# Designing a minibinder against a DUF4240 domain-containing protein

The target is a DUF4240 domain-containing protein from Actinomycetes.

Target sequence: MTDTTGNVGRRPTRADEARFWALVESAWESLGAEPAALRRALVERTPGSGDTDLCTVGDWLDPFLDPFLDNLRDLCAQASSQDLADLDRVVERKLYEIDRSDIHEATDGSDDGFLYCRGFIVALGREFYEAVSADPAAAILDAECERMCYFFAHLHRERFGGWPDTGSGISRESASNAAGWRD

Starting binder: PTPFSKALARIHAIAEKALEEEGIPPAGIREKNPEAYKEMEDIMREYGHDPKPLDFVLSVVDDMLKQ

A model of the two together, with the target as the first chain:
């Protein structure tokens, strides 16, 4: 359910989206040149089949995913319940907006695995997210980041004892965005 | 460091030398210094990786060398 008039389905603000993407970049920054160069090379590559086995690139980034999420957690050490709800609303919406059959096919995820593949796309930052959104061939086969999918929701539960109230009315489950699954 | 990180460091060093000594950027190594390219493929295999994505690895190295 999507509501552009701002009422039943609450959407993230532009400021909250910008804050989320800035946090993602900050969390990657301290991990050094190797993951930075891998992420940039993925954004800059010409999408297409057959000239590289890019599931291997997901394996090369995988050792950096937990450290990235640990950094993201540290950056949120002083976040209020409302801050975490606002950030969770961003992640929830970004996962929903790439819940599309064409991206599913490009990532080859199972039903549960597709959510985690979308988590990876979000975790790699705004430029990669936008590249995949514009052209599913930019996606990485089988690359997953489960922890990204509910990151702020789990942090909110840990620190404040419950799930955040995003008010969005949307689901993170695969195929819940009906518009993305029309044939 | 992971096996890939070790392979990358060695490939980076070879590419840096080709650029500094011969003026060959990473994208040109396959054509202009095929012996170095072959060595890089062997390094990928040594660390358990298929060398097929080596051109992508060289684009990663190109970004690192532009620092």
């Amino acid at each position: 359910m999507t509501d552009t008039t701002g009422n039943v389905g609450r959407r993230p603000t532009r400021a909250d989206e910008a804050r989320f993407w800035a946090l993602v970049e900050s969390a990657w920054e301290s991990l050094g040149a190797e993951p930075a160069a891998l992420r940039r090379a993925l954004v800059e590559r010409t999408p297409g089949s057959g000239d590289t086995d890019l599931c291997t690139v997901g394996d090369w980034l995988d050792p950096f995913l937990d450290p990235f999420l640990d950094n993201l957690r540290d950056l949120c050490a002083q976040a209020s319940s409302q801050d975490l709800a606002d950030l969770d609303r961003v992640v929830e919406r970004k996962l929903y907006e790439i819940d599309r059959s064409d991206i599913h096919e490009a990532t080859d995820g199972s039903d549960d695995g597709f959510l985690y593949c979308r988590g990876f796309i979000v975790a790699l930052g705004r430029e990669f997210y936008e590249a995949v959104s514009a052209d599913p061939a930019a996606a990485i086969l089988d690359a997953e980041c489960e922890r990204m999918c509910y990151f702020f929701a789990h942090l909110h539960r840990e620190r404040f004892g419950g799930w955040p109230d995003t008010g969005s009315g949307i689901s993170r489950e695969s195929a819940s965005n009906a518009a993305g699954w029309r044939d | 460091p992971t096996p890939f990180s070790k392979a990358l460091a060695r490939i980076h060093a070879i590419a840096e030398k080709a650029l500094e000594e011969e003026g060959i950027p990473p994208a040109g190594i396959r054509e202009k210094n095929p012996e170095a390219y072959k060595e890089m493929e062997d390094i990928m295999r040594e660390y358990g990786h298929d060398p097929k994505p080596l051109d992508f690895v060289l684009s990663v190295v190109d970004d690192m060398l532009k620092q």

All structures and binding outcomes here are a model's predictions, and none has been measured.

## T2->I and Q67->H

What happens with isoleucine near the binder's start and histidine at its end? By the model, this design is about as likely to bind as the starting one. T2 rests on the target's P63, whereas I2 finds no lasting partner, and the binder's F4 loses the target's L38. H67 settles against the target's R40, which glutamine only brushes. These changes may cancel or simply matter little. The starting design remains the running best.

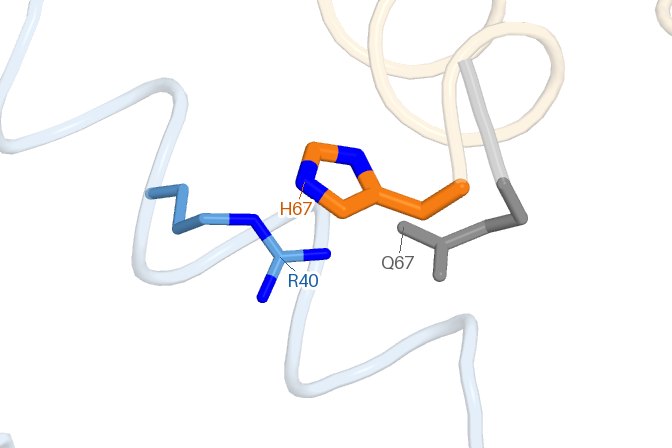
Q67->H beside the target's R40, with the old side chain in gray, the new one in orange and target residues in blue. The close-ups each come from a single predicted structure, whose polar contacts are dashed; only those that persist from model to model count as bonds in the text.

## F56->V

Can valine stand in for phenylalanine in the binder's fourth helix? The model finds this design far less likely to bind. F56 nestles among the target's A41, L42, R45, V57 and W60, and with valine there is no reliable placement of the binder. Valine is hydrophobic too, but probably too short to fill this largely nonpolar pocket. F56 stays.

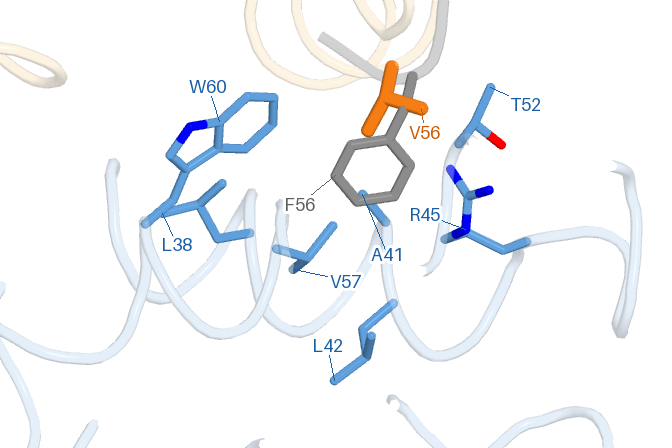
F56->V among the target's A41, L42, R45, V57 and W60.

## S5->H

How does histidine fare in place of a serine in the binder's first helix? Binding becomes far less likely, by the model. H5 keeps serine's hydrogen bond to the target's E34 and also presses against E34, P63 and F64, while the binder's M64 reaches E34. However, the binder's T2 and F4 lose the target's P63 and L38, respectively, and its H49 loses a hydrogen bond to the target's W60. The bulkier ring may push the binder out of register, so S5 stays.

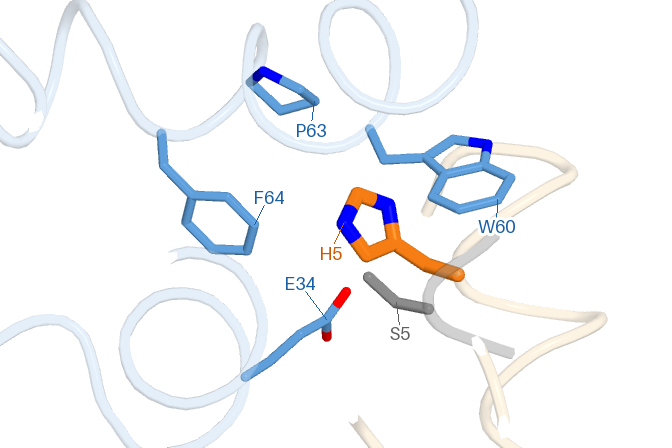
S5->H with the target's E34, W60, P63 and F64.

## F4->I and L8->K

What if the first helix takes isoleucine at position 4 and lysine at position 8? This design is predicted to be far less likely to bind. In the running best, F4 lies against the target's L38 and W60, and L8 against its E34. Lysine might seem a natural partner for that glutamate, yet the model cannot dock the variant with confidence. Lost hydrophobic surface is a plausible cause, though either swap could be responsible. Neither is kept.

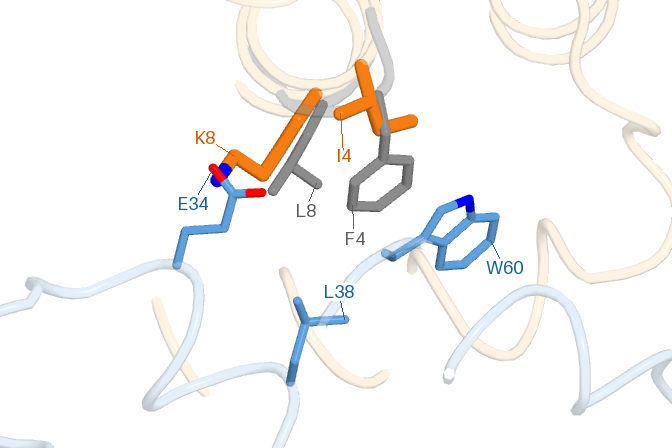
F4->I and L8->K laid onto the earlier design's pose, near the target's E34, L38 and W60.

## F4->I and K52->H

And if F4->I is paired with histidine in the loop before the binder's fourth helix? Again the model rates binding far less likely, and it leaves the binder's position uncertain. K52 only grazes the target's D51, while F4 covers the target's L38 and W60. Suspicion therefore falls on losing the aromatic ring, although that swap is not tested alone. Both are dropped.

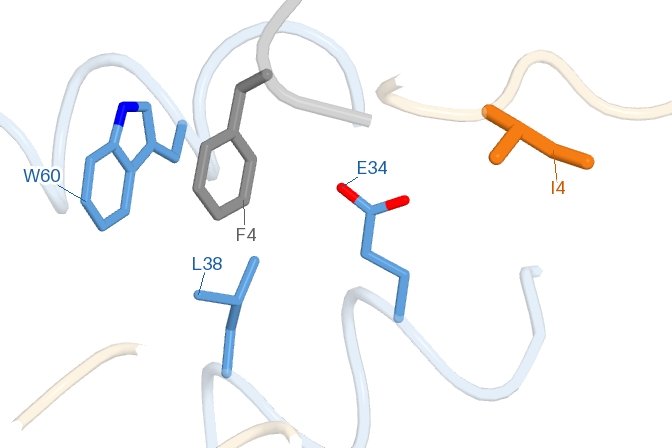
F4->I laid onto the earlier design's pose, beside the target's E34, L38 and W60.

## L19->K and H49->Y

What comes of lysine in the binder's first helix and tyrosine in the loop after its third? The design is more likely to bind, by the model. Position 19 has no stable contact with the target before or after. H49 leans on the target's W60 and hydrogen-bonds to it, whereas Y49 only skims it. The contacts do not explain the gain, and neither swap can claim it alone. Both carry forward into the new running best.

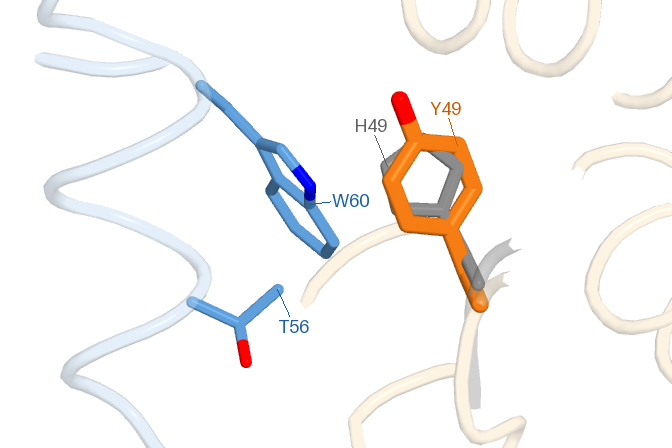
H49->Y near the target's T56 and W60.

## K52->F

Does phenylalanine suit the binder's loop at position 52? The model makes this design less likely to bind than the running best. K52 now just brushes the target's T52. F52 lies against the target's W60, as does the binder's Y49, but the binder's P53 loses its place there. The new ring may displace a useful contact with the tryptophan. K52 stays.

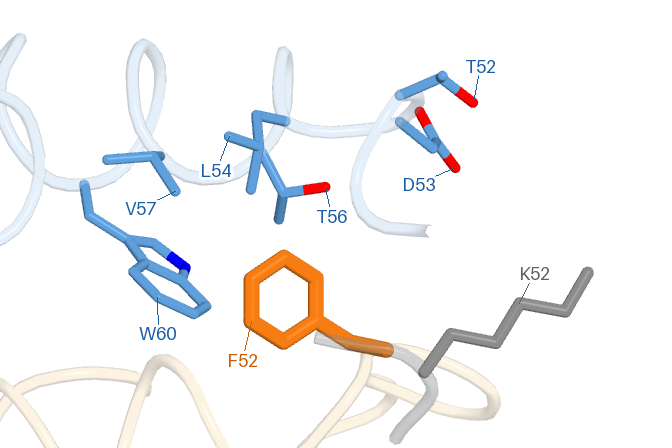
K52->F with the target's T52, V57 and W60.

## D63->I

What does trading aspartate for isoleucine do in the binder's fourth helix? Predicted binding becomes more likely. D63 touches the target's A37 and R40 and forms a salt bridge with R40, but it also sits near the target's negatively charged E44. I63 keeps A37 and R40 and adds the target's A41. Removing the repulsion and covering the alanines with a nonpolar side chain seem to outweigh the lost salt bridge. This design becomes the running best.

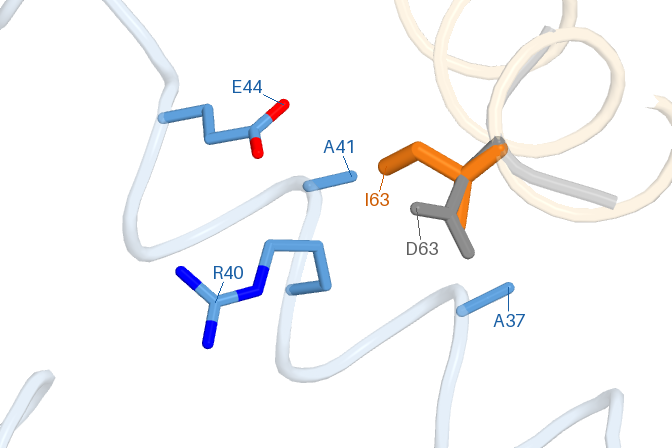
D63->I against the target's A37, R40, A41 and E44.

## F56->Q and V57->E

Can two neighbors in the fourth helix turn polar? By the model, the result is far less likely to bind, and no trustworthy complex emerges. The binder's F56 fills the pocket lined by the target's A41, L42, R45, V57 and W60, and the binder's V57 also touches W60. Burying an amide and a charge there would probably cost their contact with water for little return. Both swaps are discarded.

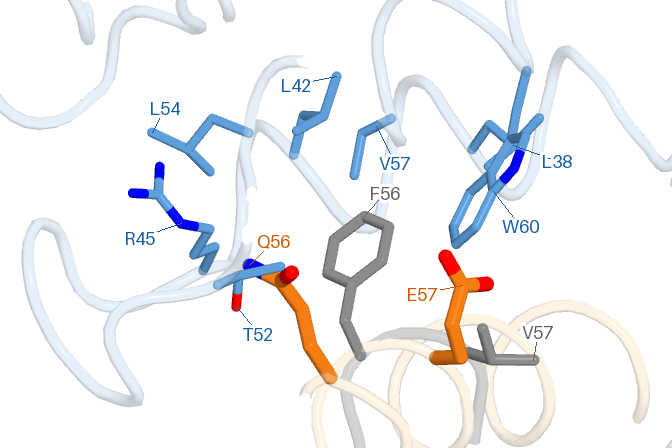
F56->Q and V57->E laid onto the earlier design's pose, near the target's L42, R45, V57 and W60.

## V57->I and M64->Y

What about larger side chains at two positions of the same helix? The model judges this design far less likely to bind. I57 meets the target's W60 just as valine does. Y64 extends methionine's contact with the target's A37 to A33 and E34, hydrogen-bonding to the backbone of E34. Meanwhile the binder's M44 leaves the target's W60, and its V60 leaves the target's L38. Added bulk from either swap may lever the binder away from these central contacts. The running best stands.

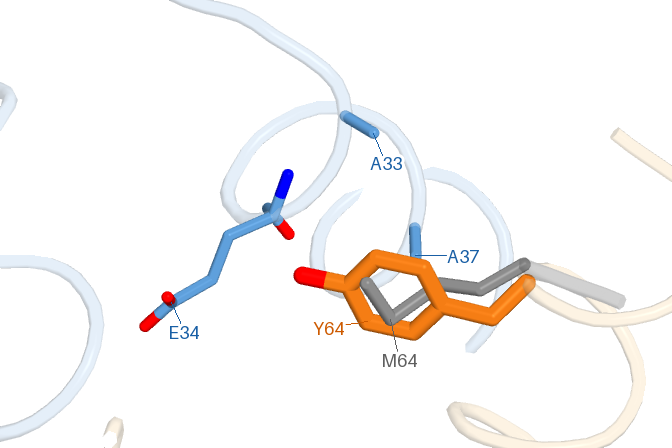
M64->Y beside the target's A33, E34 and A37.

## F4->L and S5->T

How do two modest swaps in the binder's first helix fare? Together they leave it less likely to bind, by the model. L4 keeps the target's W60 but exchanges L38 for T56 and D59, and T5 lacks serine's hydrogen bond to the target's E34. The binder's L8 moves from E34 to W60, its V60 gains W60, and its P53 gains T56, while its T2 and M44 lose their partners. The binder appears to slide into a poorer fit, so neither swap is kept.

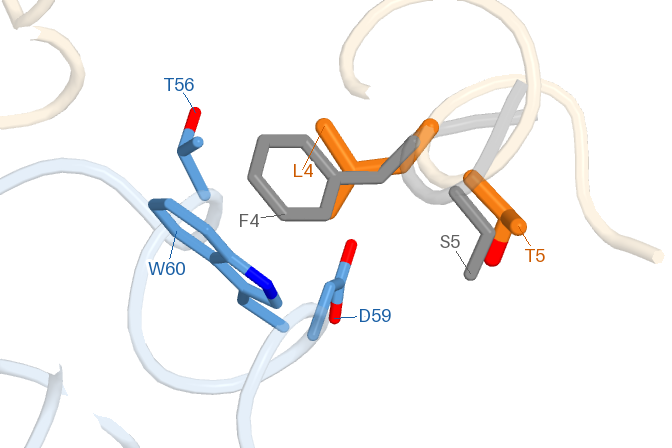
F4->L and S5->T near the target's T56, D59 and W60, with the old binder laid onto the new pose.

## Y49->F

Does it matter if the binder's loop tyrosine loses its hydroxyl? The predicted chance of binding hardly changes. F49 sits against the target's W60, which Y49 only skims. This suggests that neither the hydroxyl nor closer packing counts for much here. The running best keeps Y49.

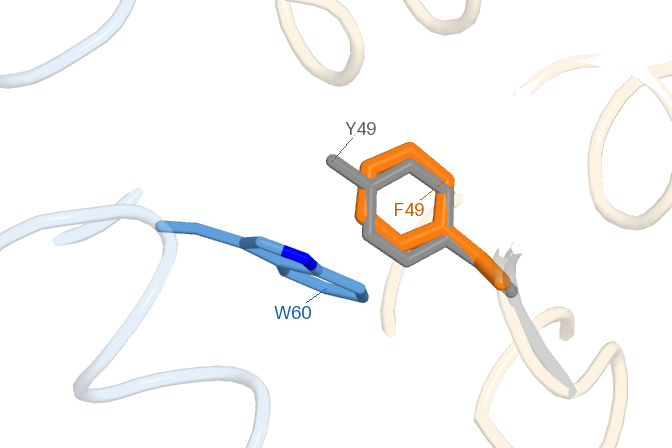
Y49->F next to the target's W60.

## E41->L and I63->H

What follows from leucine in the binder's third helix and histidine in its fourth? This design comes out less likely to bind in the model. Binder position 41 makes no lasting contact either way. H63 touches the target's A37, R40 and A41, as isoleucine does, and adds a hydrogen bond to its E44. However, the binder's D50 now lies near the target's like-charged D53. That repulsion, or a more polar residue over the alanines, may explain the drop, though E41->L could contribute. Both swaps are set aside.

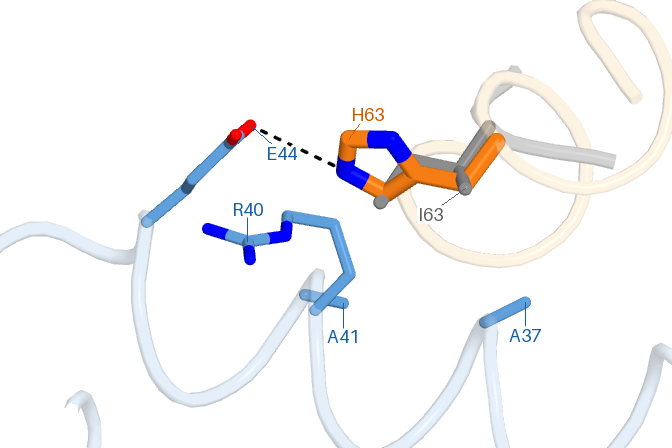
I63->H with the target's A37, R40, A41 and E44.

## F4->I and L8->N

How does F4->I do alongside asparagine at binder position 8? The model rates the design less likely to bind. I4 holds the target's W60 but trades L38 for T56 and D59, and N8 moves from the target's E34 to W60. The binder's Y49 reaches the target's C55 and hydrogen-bonds to D59, but S5 loses its bond to E34, and the binder's M44 and P53 leave W60. The shift resembles the one with L4, hinting that phenylalanine helps hold the first helix in place. The running best is unchanged.

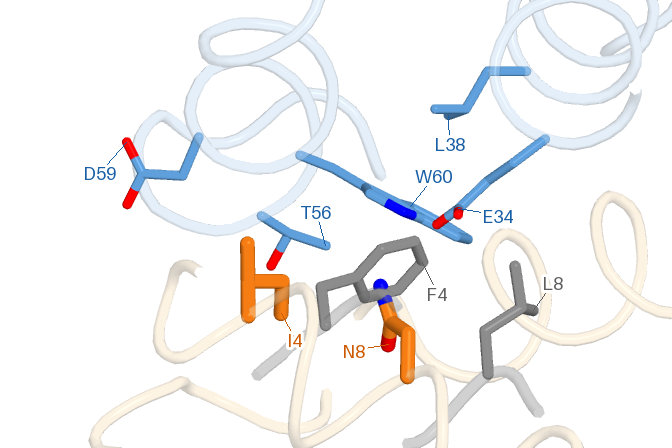
F4->I and L8->N among the target's E34, L38, T56, D59 and W60.

## M64->V

Can valine replace methionine near the end of the binder's fourth helix? Binding is less likely, by the model. M64 rests on the target's A37, which V64 scarcely reaches, and a new contact between the binder's Y49 and the target's W60 does not compensate. Methionine's long, flexible chain probably spans the gap better, and it also favors a helix more than valine does. M64 stays.

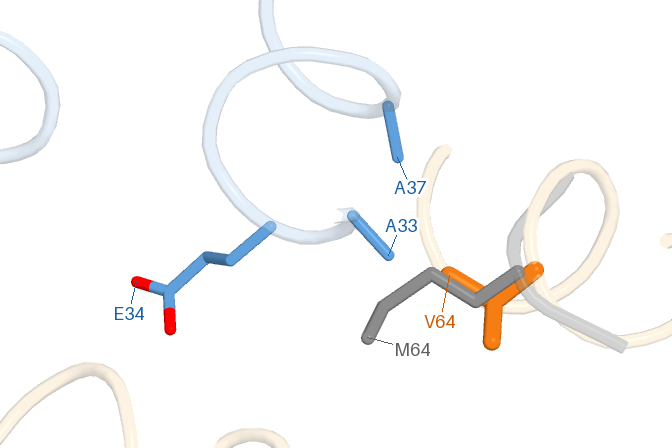
M64->V beside the target's A33, E34 and A37.

## F56->E and M64->I

What if the fourth helix takes glutamate at position 56 and isoleucine at 64? The prediction is that it is far less likely to bind, with no dependable arrangement of the two proteins. Glutamate could in principle pair with the target's R45, but it replaces a ring that also meets the target's A41, L42, V57 and W60. A charge in that greasy pocket is the likelier problem, though replacing methionine against the target's A37 may add to it. Neither swap carries forward.

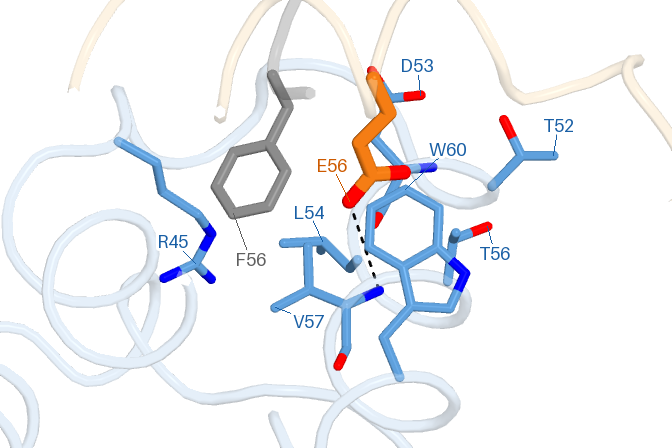
F56->E near the target's R45, T52, V57 and W60.

## L8->M and Q67->S

How do methionine in the binder's first helix and serine at its tail compare? They yield a design that the model finds less likely to bind. L8 lies along the target's E34, while Q67 now only grazes the target's A33, and neither replacement holds a contact. Losing leucine's packing seems the larger change, though the swaps are not separated. Both are dropped.

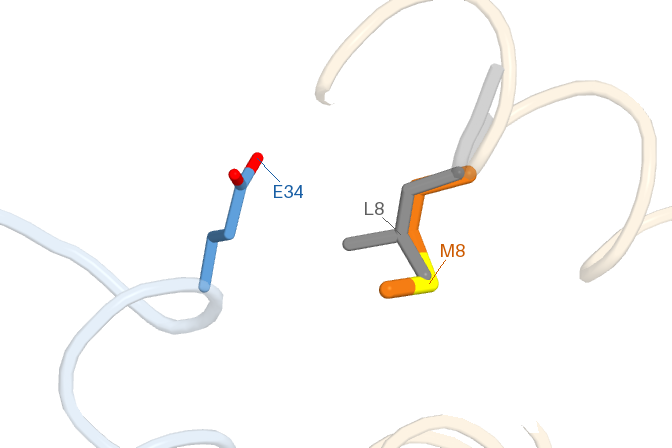
L8->M near the target's E34.

## Y49->F and F56->L

What happens when Y49->F joins leucine at binder position 56? By the model, this design is less likely to bind. L56 retains the target's A41, R45, V57 and W60 but no longer reaches L42. The binder's F49 meets the target's W60 and its D50 meets the target's L54, while its M44 loses W60. Since Y49->F alone makes little difference, leucine is the probable cause: it seems to fill the pocket better than valine but less fully than phenylalanine. The running best stands.

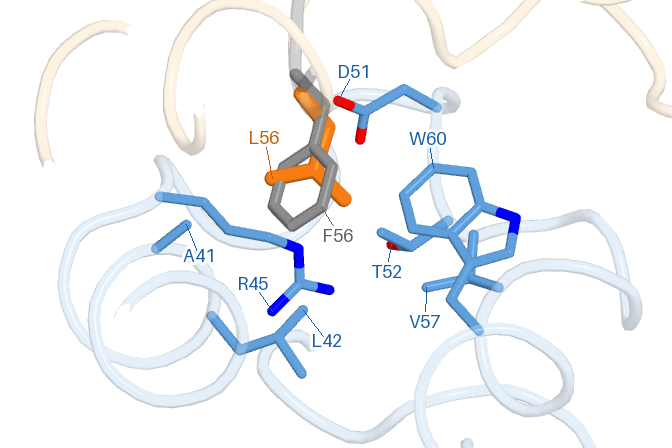
F56->L among the target's A41, L42, R45, V57 and W60.

## What this target wants from a binder

The best design overall carries L19->K, H49->Y and D63->I. The model finds it far more likely to bind than the starting design and is confident of its interface.

Final binder: PTPFSKALARIHAIAEKAKEEEGIPPAGIREKNPEAYKEMEDIMREYGYDPKPLDFVLSVVDIMLKQ

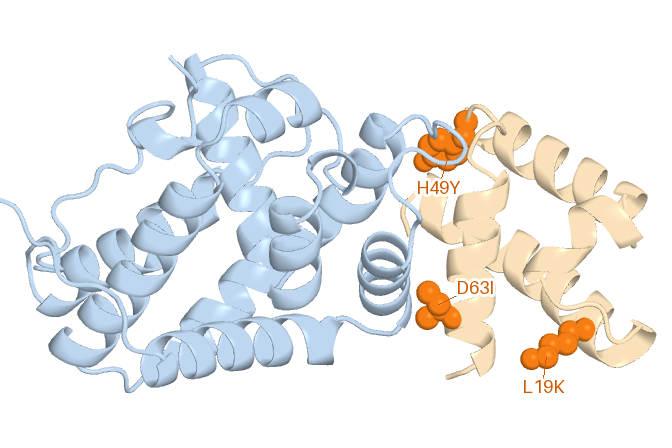
The whole final complex, with the target in pale blue, the binder in pale orange and the side chains that differ from the start as orange spheres.

The predictions favor a mostly hydrophobic interface built around the target's W60 and its helix running from A37 to L42. Binder position 56 does best with a large aromatic ring, and every design with a smaller or polar residue there fares worse. The binder's F4, M44, P53 and V57 also surround W60, while its V60 covers the target's A37 and L38. Phenylalanine looks preferable at position 4, although it is only ever replaced alongside another swap.

At the edges, the model favors nonpolar isoleucine at binder position 63, a long, flexible methionine at 64, and a small serine at 5 that hydrogen-bonds to the target's E34, with L8 packed beside it. Tyrosine and phenylalanine serve about equally at binder position 49.

The predictions argue against an acidic side chain near the target's E44, polar groups in the pocket around the binder's F56, and extra bulk at binder positions 5, 52 and possibly 64. Here, a new contact or hydrogen bond is a poor trade when it disturbs the existing packing on the target's L38 and W60.